# Reading a Two-Helix Interface on an Aminotransferase Domain

A binder for this site must satisfy two kinds of chemistry at once. Greasy side chains on the target's helices and loops have to be covered without stranding charge against them, while nearby polar and charged groups, including an arginine on a strand, need partners of their own. The target was an aminotransferase class I/class II large domain-containing protein from *Pseudomonas taiwanensis*, possibly shown as a single domain. Enzymes of this family typically move amino groups between molecules with the help of a vitamin B6 cofactor.

Structures and binding changes alike were computed by a model; nobody measured them. Whether any of these designs binds in reality is unknown.

Target sequence: MIDGPLVTQGIAAEYLASGKLEVHLDKIRQAYGAKCRALSHGLKELVGDAISFHEPAGGMFIWAKLAGGYKAADLLKEAIPRKVIFVPGTGFHAENPDPSTLRLSFAAPSLDDISEGVRRLAKAINAVHATARTN

The starting binder was a 65-residue minibinder built from two helices, and the model could not place it reliably on the target.

Starting binder: NELLEFFEKRIKRLKKMLKKAIEEFLENKNDPEKADKIYEKITSLAGMIQDLENAYFYIKDFLQQ

Predicted complex (target, then binder):
């Protein structure tokens, strides 16, 4: 493995510049499995059929998709006032971007923060659904 | 350790900027043109923070083994 401060600094900078951190997703997911399971379980229990997701394909992220054709940009606008932030997926696709996709991070938050975040996300999804009904 | 401090400082600065952008968004949510600009700033900051946090925790885990 990489040793020394100078070599470590160079590799970290290269990781940032290259995006190669994504290549190690499965290994990192195993190391942070409790957080990944907490996010996955919370999505299943509190959001249910309104969202689907895949096992991480890159980074310490869950990639999710809103059911029913709802857009992640609209969800984020409801999530911001509820103090939940995620990244819509449209900026990450090289081709055929799907506006219903979003990237959820589990690297930094505590297990309690993940649980609370999912509760807030569920409320934001309900708000998006309510807005669509009035249109 | 110096590498971890680099990430910590950068993440902290971006989170401060994100907090300010969120406050600005909430203050301007009734102005669609301003809200859309602030929305783009929020999504950019969130993406950078998520990427840096992923790199930080990956490196921290390897350095502390």
């Amino acid at each position: 493995m990489i040793d020394g401060p100078l070599v470590t600094q160079g590799i970290a900078a290269e990781y940032l510049a290259s995006g190669k951190l994504e290549v190690h997703l499965d290994k990192i997911r195993q190391a942070y499995g409790a957080k990944c399971r907490a996010l996955s379980h919370g999505l299943k229990e509190l959001v249910g059929d309104a969202i689907s997701f895949h096992e991480p394909a890159g980074g310490m992220f869950i990639w999710a998709k809103l059911a029913g054709g709802y857009k992640a940009a609209d969800l984020l606008k409801e999530a911001i006032p509820r103090k939940v932030i995620f990244v819509p997926g449209t900026g990450f696709h090289a081709e055929n971007p799907d506006p219903s996709t979003l990237r959820l991070s589990f690297a930094a938050p505590s297990l309690d923060d993940i649980s609370e975040g999912v509760r807030r996300l569920a409320k934001a999804i309900n708000a998006v659904h309510a807005t669509a009904r009035t249109n | 350790n110096e590498l971890l401090e680099f990430f910590e400082k950068r993440i902290k600065r971006l989170k401060k900027m994100l907090k300010k952008a969120i406050e600005e968004f909430l203050e301007n949510k009734n102005d669609p043109e301003k809200a859309d600009k602030i929305y783009e700033k929020i999504t950019s900051l969130a993406g950078m923070i998520q990427d840096l946090e992923n790199a930080y925790f990956y490196i921290k885990d390897f350095l502390q083994q």

## Positions along both helices

Round 1 combined two mutations, E2D in the binder's helix 1 and D51E in its helix 2. Neither old residue had a dependable contact, because the starting pose was itself uncertain. As long as both mutations were included, the binder was predicted to underperform the incumbent, which stayed unchanged. The new pose was just as uncertain. Both swaps kept the negative charge and altered only side-chain length, and no contact explains the drop.

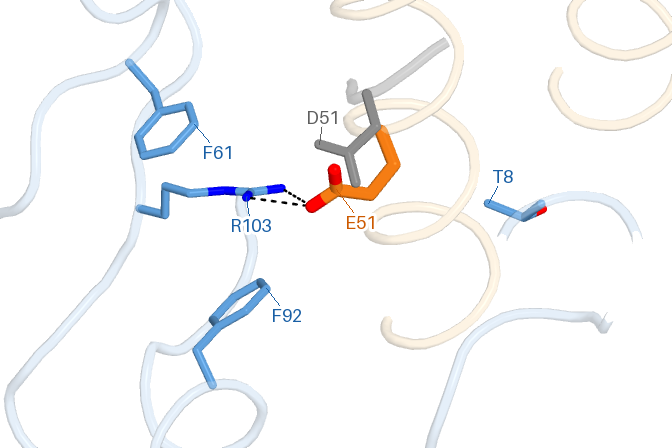
D51E, with the old side chain in gray, the new one in orange and target residues T8, F61, F92 and R103 in blue. Each close-up shows one of several predicted models, with close polar atoms joined by dashes; the discussion ignores those that don't recur across predictions.

Round 2 paired L3M, in helix 1, with A46G, in helix 2. Again the old residues had no contacts that could be trusted. Predicted affinity after the pair stood below that of the incumbent, which was kept. With no reliable placement for M3 or G46, the contacts give no reason. Glycine does loosen helices in general, which may have counted against G46.

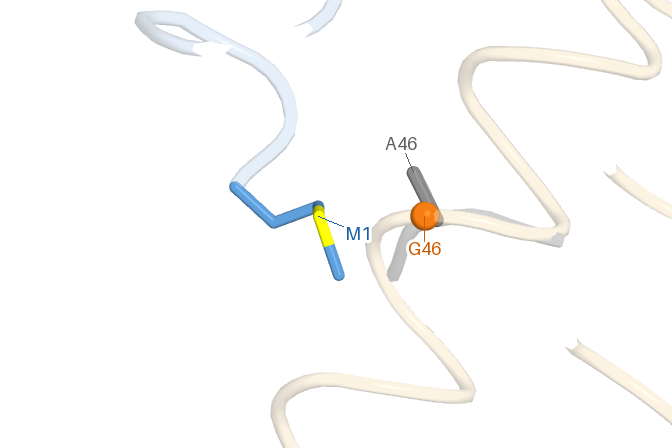
A46G, with the old binder laid onto the new pose, near target residue M1.

Round 3 joined E2K, which reversed a charge in helix 1, to F57H, which replaced a greasy ring in helix 2 with a more polar one. The old contacts were still undefined. The double variant was scored against the incumbent, and its predicted binding was judged worse, so the incumbent stood. The variant had no dependable pose either, and the cause stays open.

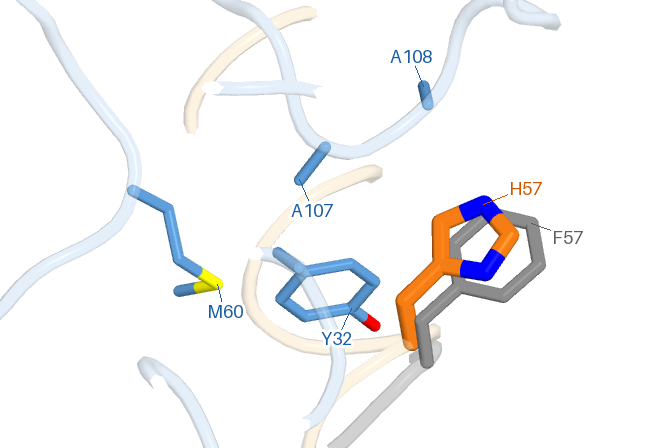
F57H, shown with target residues Y32, M60, A107 and A108.

## Around I28, Y32 and M60

Round 4 brought together F7Y in helix 1 and D61I near the end of helix 2. Neither F7 nor D61 had a reliable contact beforehand. The pair was predicted to improve binding, and both mutations were carried forward. The model now placed the binder with confidence. I61 lay against the target's I28 and Y32, while Y7 only grazed I11 and A12. Replacing a charged group with a greasy one beside I28 is a plausible source of the gain, though the two mutations were not tested apart.

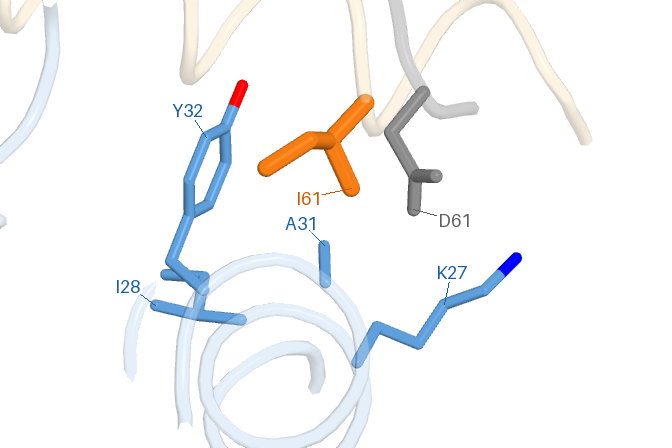
D61I, shown with target residues K27, I28, A31 and Y32.

Round 5 tested Y7L together with N54S. Y7 had made only its faint contacts with I11 and A12; N54, in helix 2, used its side chain to hydrogen-bond the backbone of the target's M60 and also rested on F61. Predicted binding under the pair was preserved, at about the incumbent's level, and the incumbent was retained. L7 made no lasting contact, and S54 kept F61 but not the hydrogen bond. The contacts do not show why that loss cost so little in this pairing.

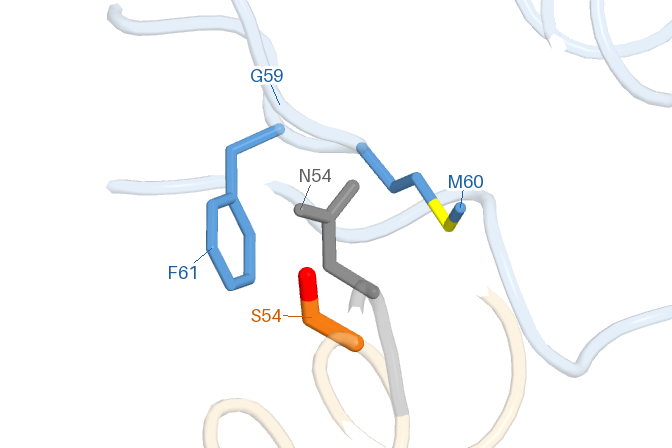
N54S, shown with target residues G59, M60 and F61.

Round 6 combined F57Y and I61D, both in helix 2. F57 had covered Y32, M60, A107 and A108 on the target, and I61 had covered I28 and Y32. As long as both mutations were present, the binder was predicted to fall far short of the incumbent, which remained in place. The reliable pose disappeared. A negative charge at 61, set among greasy neighbors, probably contributed, but the added hydroxyl at 57 cannot be excluded.

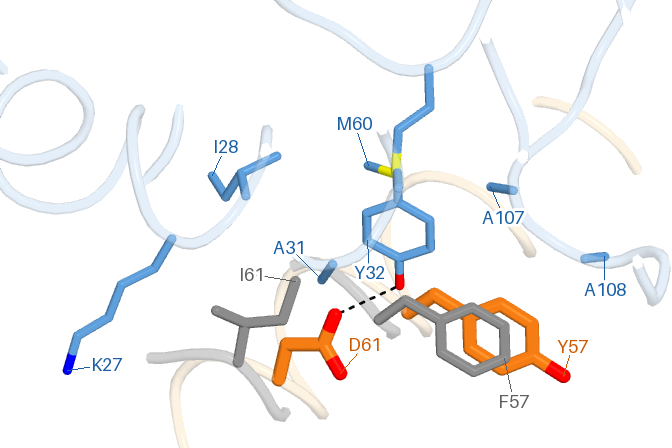
F57Y and I61D, shown with target residues K27, I28, A31, Y32, M60, A107 and A108.

Round 7 paired N54D with Q65N. N54 still held the backbone of M60 and touched F61; Q65, in the tail after helix 2, hydrogen-bonded H24 and lay against H24 and K27. Predicted affinity after the pair stood far below that of the incumbent, which was kept. No dependable pose survived. Either the new charge at 54 or the shortened side chain at 65 could have been responsible.

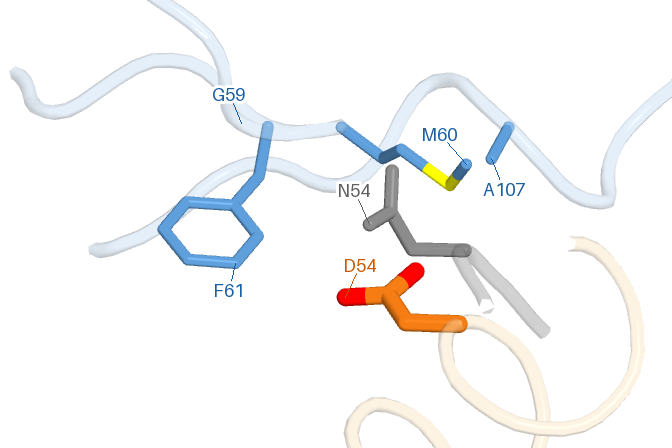
N54D, shown with target residues G59, M60, F61 and A107.

## From P81 to R103

Round 8 joined L26R, in helix 1, to L52M, in helix 2. L26 had rested on the target's P81, whereas L52 had no lasting contact with the target. The variant was scored against the incumbent and its predicted binding was judged far worse, so the incumbent stayed. The confident pose was lost. Putting a charged side chain where a greasy one had met proline is the likelier cause, although the two changes came together.

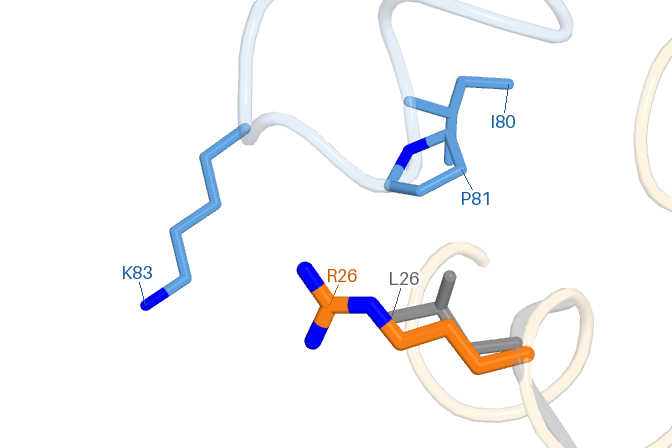
L26R, with the variant laid onto the earlier design's pose, near target residues I80, P81 and K83.

Round 9 tested N54D alone. As before, N54 made its side-chain hydrogen bond to the backbone of M60 and lay against F61. The single mutation was predicted to weaken binding greatly, and the incumbent did not change. Again no reliable pose remained. Asparagine and aspartate are nearly the same size, so the added negative charge is the probable reason.

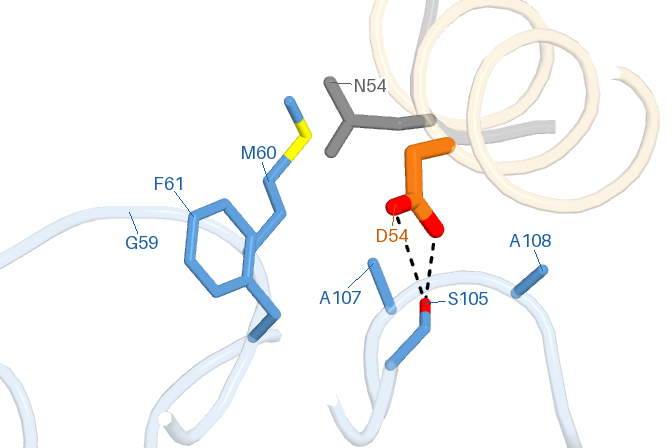
N54D, shown with target residues G59, M60, F61, S105, A107 and A108.

Round 10 combined A46M and D51W in helix 2. A46 had brushed against I85, F86 and V87 in a target loop, and D51 had formed a salt bridge with the target's R103. Predicted binding under the pair was severely impaired, leaving the incumbent as it was. The dependable pose vanished. Tryptophan carries no charge to pair with R103, but methionine's extra bulk at 46 may also have mattered.

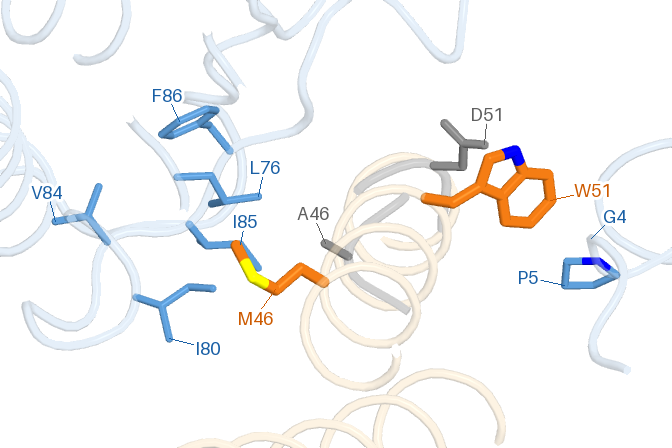
A46M and D51W, shown with target residues G4, P5, L76, I80, V84, I85 and F86.

Round 11 tried D51Y by itself, again replacing the partner of R103. As long as this mutation was included, the binder was predicted to underperform the incumbent by a wide margin, and the incumbent was kept. No trustworthy contacts remained. Here the loss belonged to position 51 alone, and the missing negative charge opposite R103 is the simplest explanation.

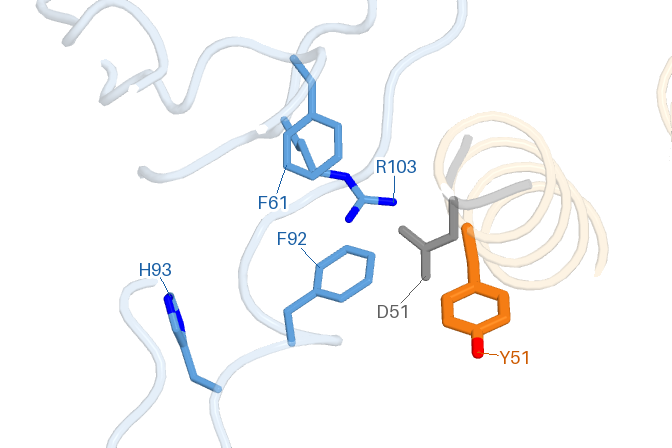
D51Y, shown with target residues F61, F92, H93 and R103.

## The I28 face and the central strands

Round 12 made one mutation, Y58F, in helix 2. Y58 had touched the target's Y15, L21, I28 and M60. Predicted affinity after Y58F stood above that of the incumbent, and the mutation was carried forward. The pose shifted: F58 kept only I28, while the binder's I22 gained contact with I80. Losing a hydroxyl that would be costly to bury may have helped, since fewer contacts at 58 itself cannot account for the gain.

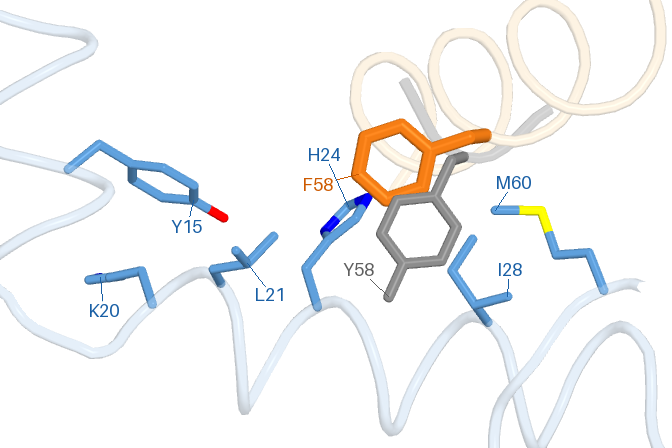
Y58F, shown with target residues Y15, K20, L21, H24, I28 and M60.

Round 13 paired F25Q, in helix 1, with Q50Y, in helix 2. F25 had covered K77 and I80 on the target; Q50 had lain against F61, V87 and S105 and hydrogen-bonded R103. The variant was scored against the incumbent, and its predicted binding was judged much worse, so nothing was carried forward. The confident pose was gone. A polar amide is a poor substitute for a greasy ring against I80, and tyrosine is a bulkier fit than glutamine at 50; the two effects were not separated.

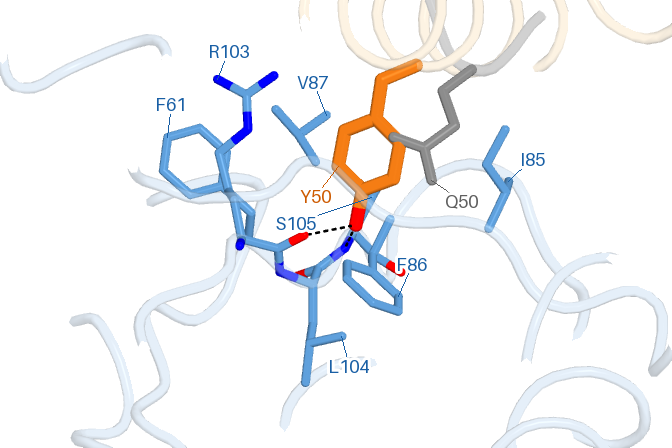
Q50Y, shown with target residues F61, I85, F86, V87, R103, L104 and S105.

Round 14 combined L26E and Q50R. L26 had rested on P81, and Q50 still had its contacts with F61, V87, S105 and R103. The pair was predicted to weaken binding greatly, and the incumbent held its place. No reliable pose was left. Arginine at 50 would bring a positive charge toward the target's own R103, and glutamate at 26 would set a charge against proline; either could have done the damage.

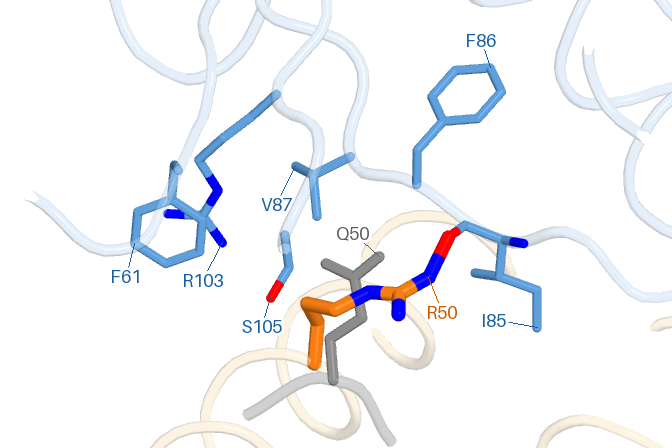
Q50R, shown with target residues F61, I85, F86, V87, R103 and S105.

Round 15 tested F58L and F62I, both in helix 2. F58 had touched I28, and F62 had touched Y15 and H24. Predicted binding under the pair was preserved, close to the incumbent's level, and the incumbent was retained. L58 kept I28 and its backbone gained a hydrogen bond to Y32; I62 kept both of its neighbors. Trading one greasy side chain for another probably left the essential chemistry intact.

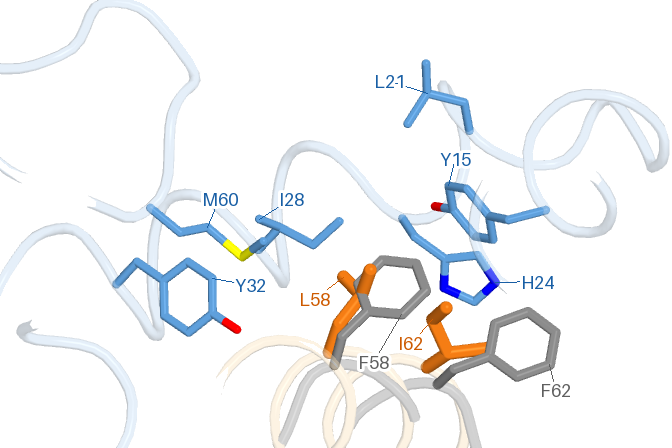
F58L and F62I, shown with target residues Y15, L21, H24, I28, Y32 and M60.

Round 16 joined A46V to N54S. A46 had only light contact with I85, F86 and V87, while N54 now lay against M60 and F61. As long as both mutations were present, the binder was predicted to fall far behind the incumbent, which stayed. The dependable pose was lost. Valine's added bulk may have crowded the loop, but serine's smaller reach at 54 could also have contributed.

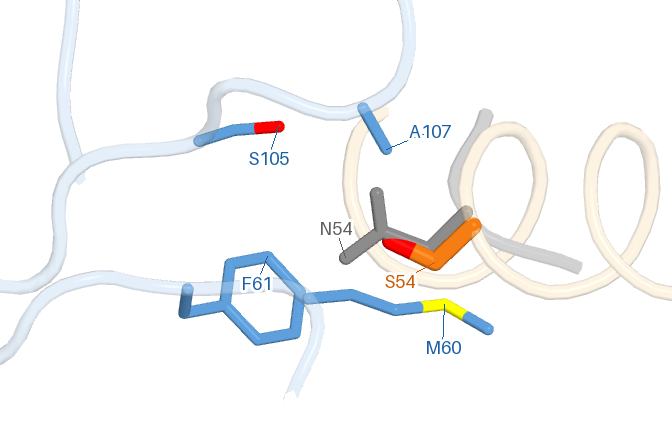
N54S, shown with target residues M60, F61, S105 and A107.

## The helix at I80 and the loop at M60

Round 17 combined I22F, in helix 1, with I61V, in helix 2. I22 had touched I80 and I85, and I61 had touched I28 and Y32. Predicted affinity after the pair stood below that of the incumbent, which was kept. The pose shifted. F22 covered K77, I80 and P81, but V61 had no lasting contact. L18 gained I85, N54 a hydrogen bond to S105, and F57 contact with K35; F25 and I42 lost I80, and L26 lost P81. The larger ring at 22 may have displaced its neighbors, though the shorter side chain at 61 was changed too.

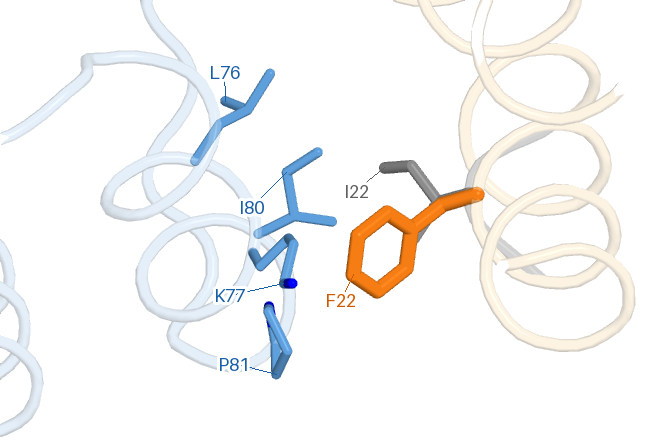
I22F, with the old binder laid onto the new pose, near target residues L76, K77, I80 and P81.

Round 18 paired Y39F and G47A in helix 2. Y39 had lain against L76 and K77, and G47 had made slight contact with V87 and R103. The variant was scored against the incumbent, and its predicted binding was judged far better; both mutations were carried forward. F39 kept its old contacts and added A73 and I80, A47 settled against V87, and L26 gained I80. A less polar ring suits this greasy helix face, and alanine generally favors helix over glycine, but the gain cannot be divided between them.

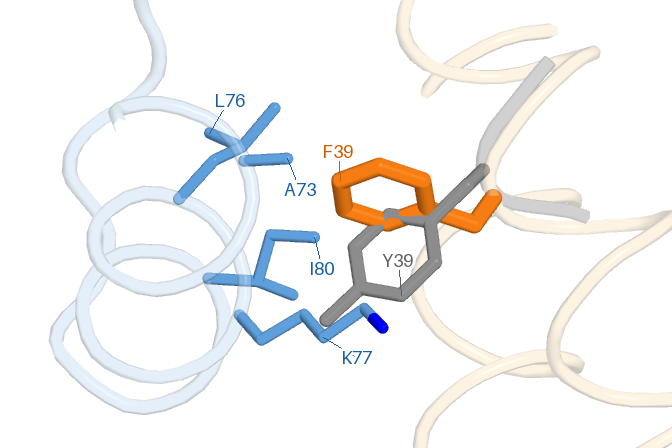
Y39F, shown with target residues A73, L76, K77 and I80.

Round 19 tested E23D, in helix 1, with N54D. E23 had no lasting contact with the target, while N54 lay against M60 and F61. The pair was predicted to weaken binding, and the incumbent remained. D23 also made no lasting contact, and D54 kept M60 but lost F61. F58 gained M60, while L26 lost I80 and Q50 lost F61. The new charge at 54 again offers a plausible reason, consistent with its effect when tested alone.

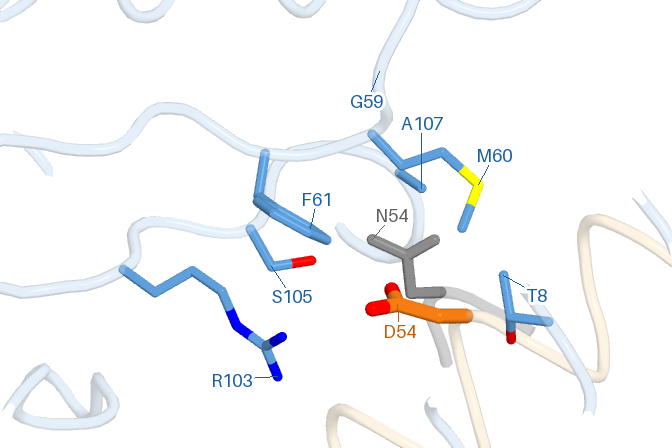
N54D, shown with target residues T8, G59, M60, F61, R103, S105 and A107.

## The final binder

The best design was the one from round 18, carrying F7Y, Y39F, G47A, Y58F and D61I. It was predicted to bind far better than the starting binder, with a confidently placed interface.

Final binder: NELLEFYEKRIKRLKKMLKKAIEEFLENKNDPEKADKIFEKITSLAAMIQDLENAYFFIKIFLQQ

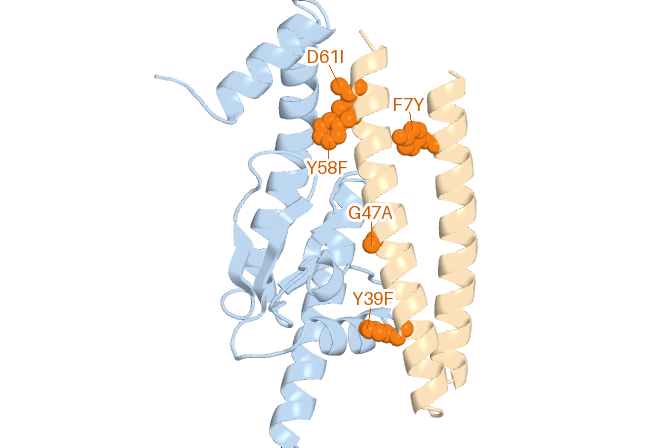
The whole final complex, with the target in pale blue, the binder in pale orange and the side chains that differ from the start as orange spheres.

## What this target wants from a binder

The predictions favored a greasy cluster against the target's I80 and its surroundings. In the final model I22, F25, L26, F39 and I42 all met I80. Polar or charged replacements at 25 and 26 appeared only in variants that fared far worse, always alongside another mutation. At 39, phenylalanine arrived with a large predicted gain, shared with G47A.

A second greasy patch formed around I28. Position 58 favored phenylalanine over tyrosine, and leucine seemed to serve about as well. Isoleucine suited 61, whereas aspartate there accompanied a large loss and valine a plain one, each with a partner mutation. Position 62 appeared to accept either phenylalanine or isoleucine.

Between these patches the demands were more exact. D51 paired with R103, and tyrosine alone at 51 was enough for a large predicted loss; glutamate was tried only before a reliable pose existed, so it remains poorly tested. Q50 met F61, V87, S105 and R103, and neither tyrosine nor arginine there appeared in a successful variant. N54 should stay uncharged: aspartate was unfavorable alone and in both pairings, while serine gave mixed results. Beside the 85–87 loop, small alanines at 46 and 47 were favored, though the evidence at both came from paired mutations.

In short, the predictions favor greasy side chains over I80 and I28, a negative charge for R103, and an uncharged amide near M60 and F61. They advise against placing charge on the greasy patches.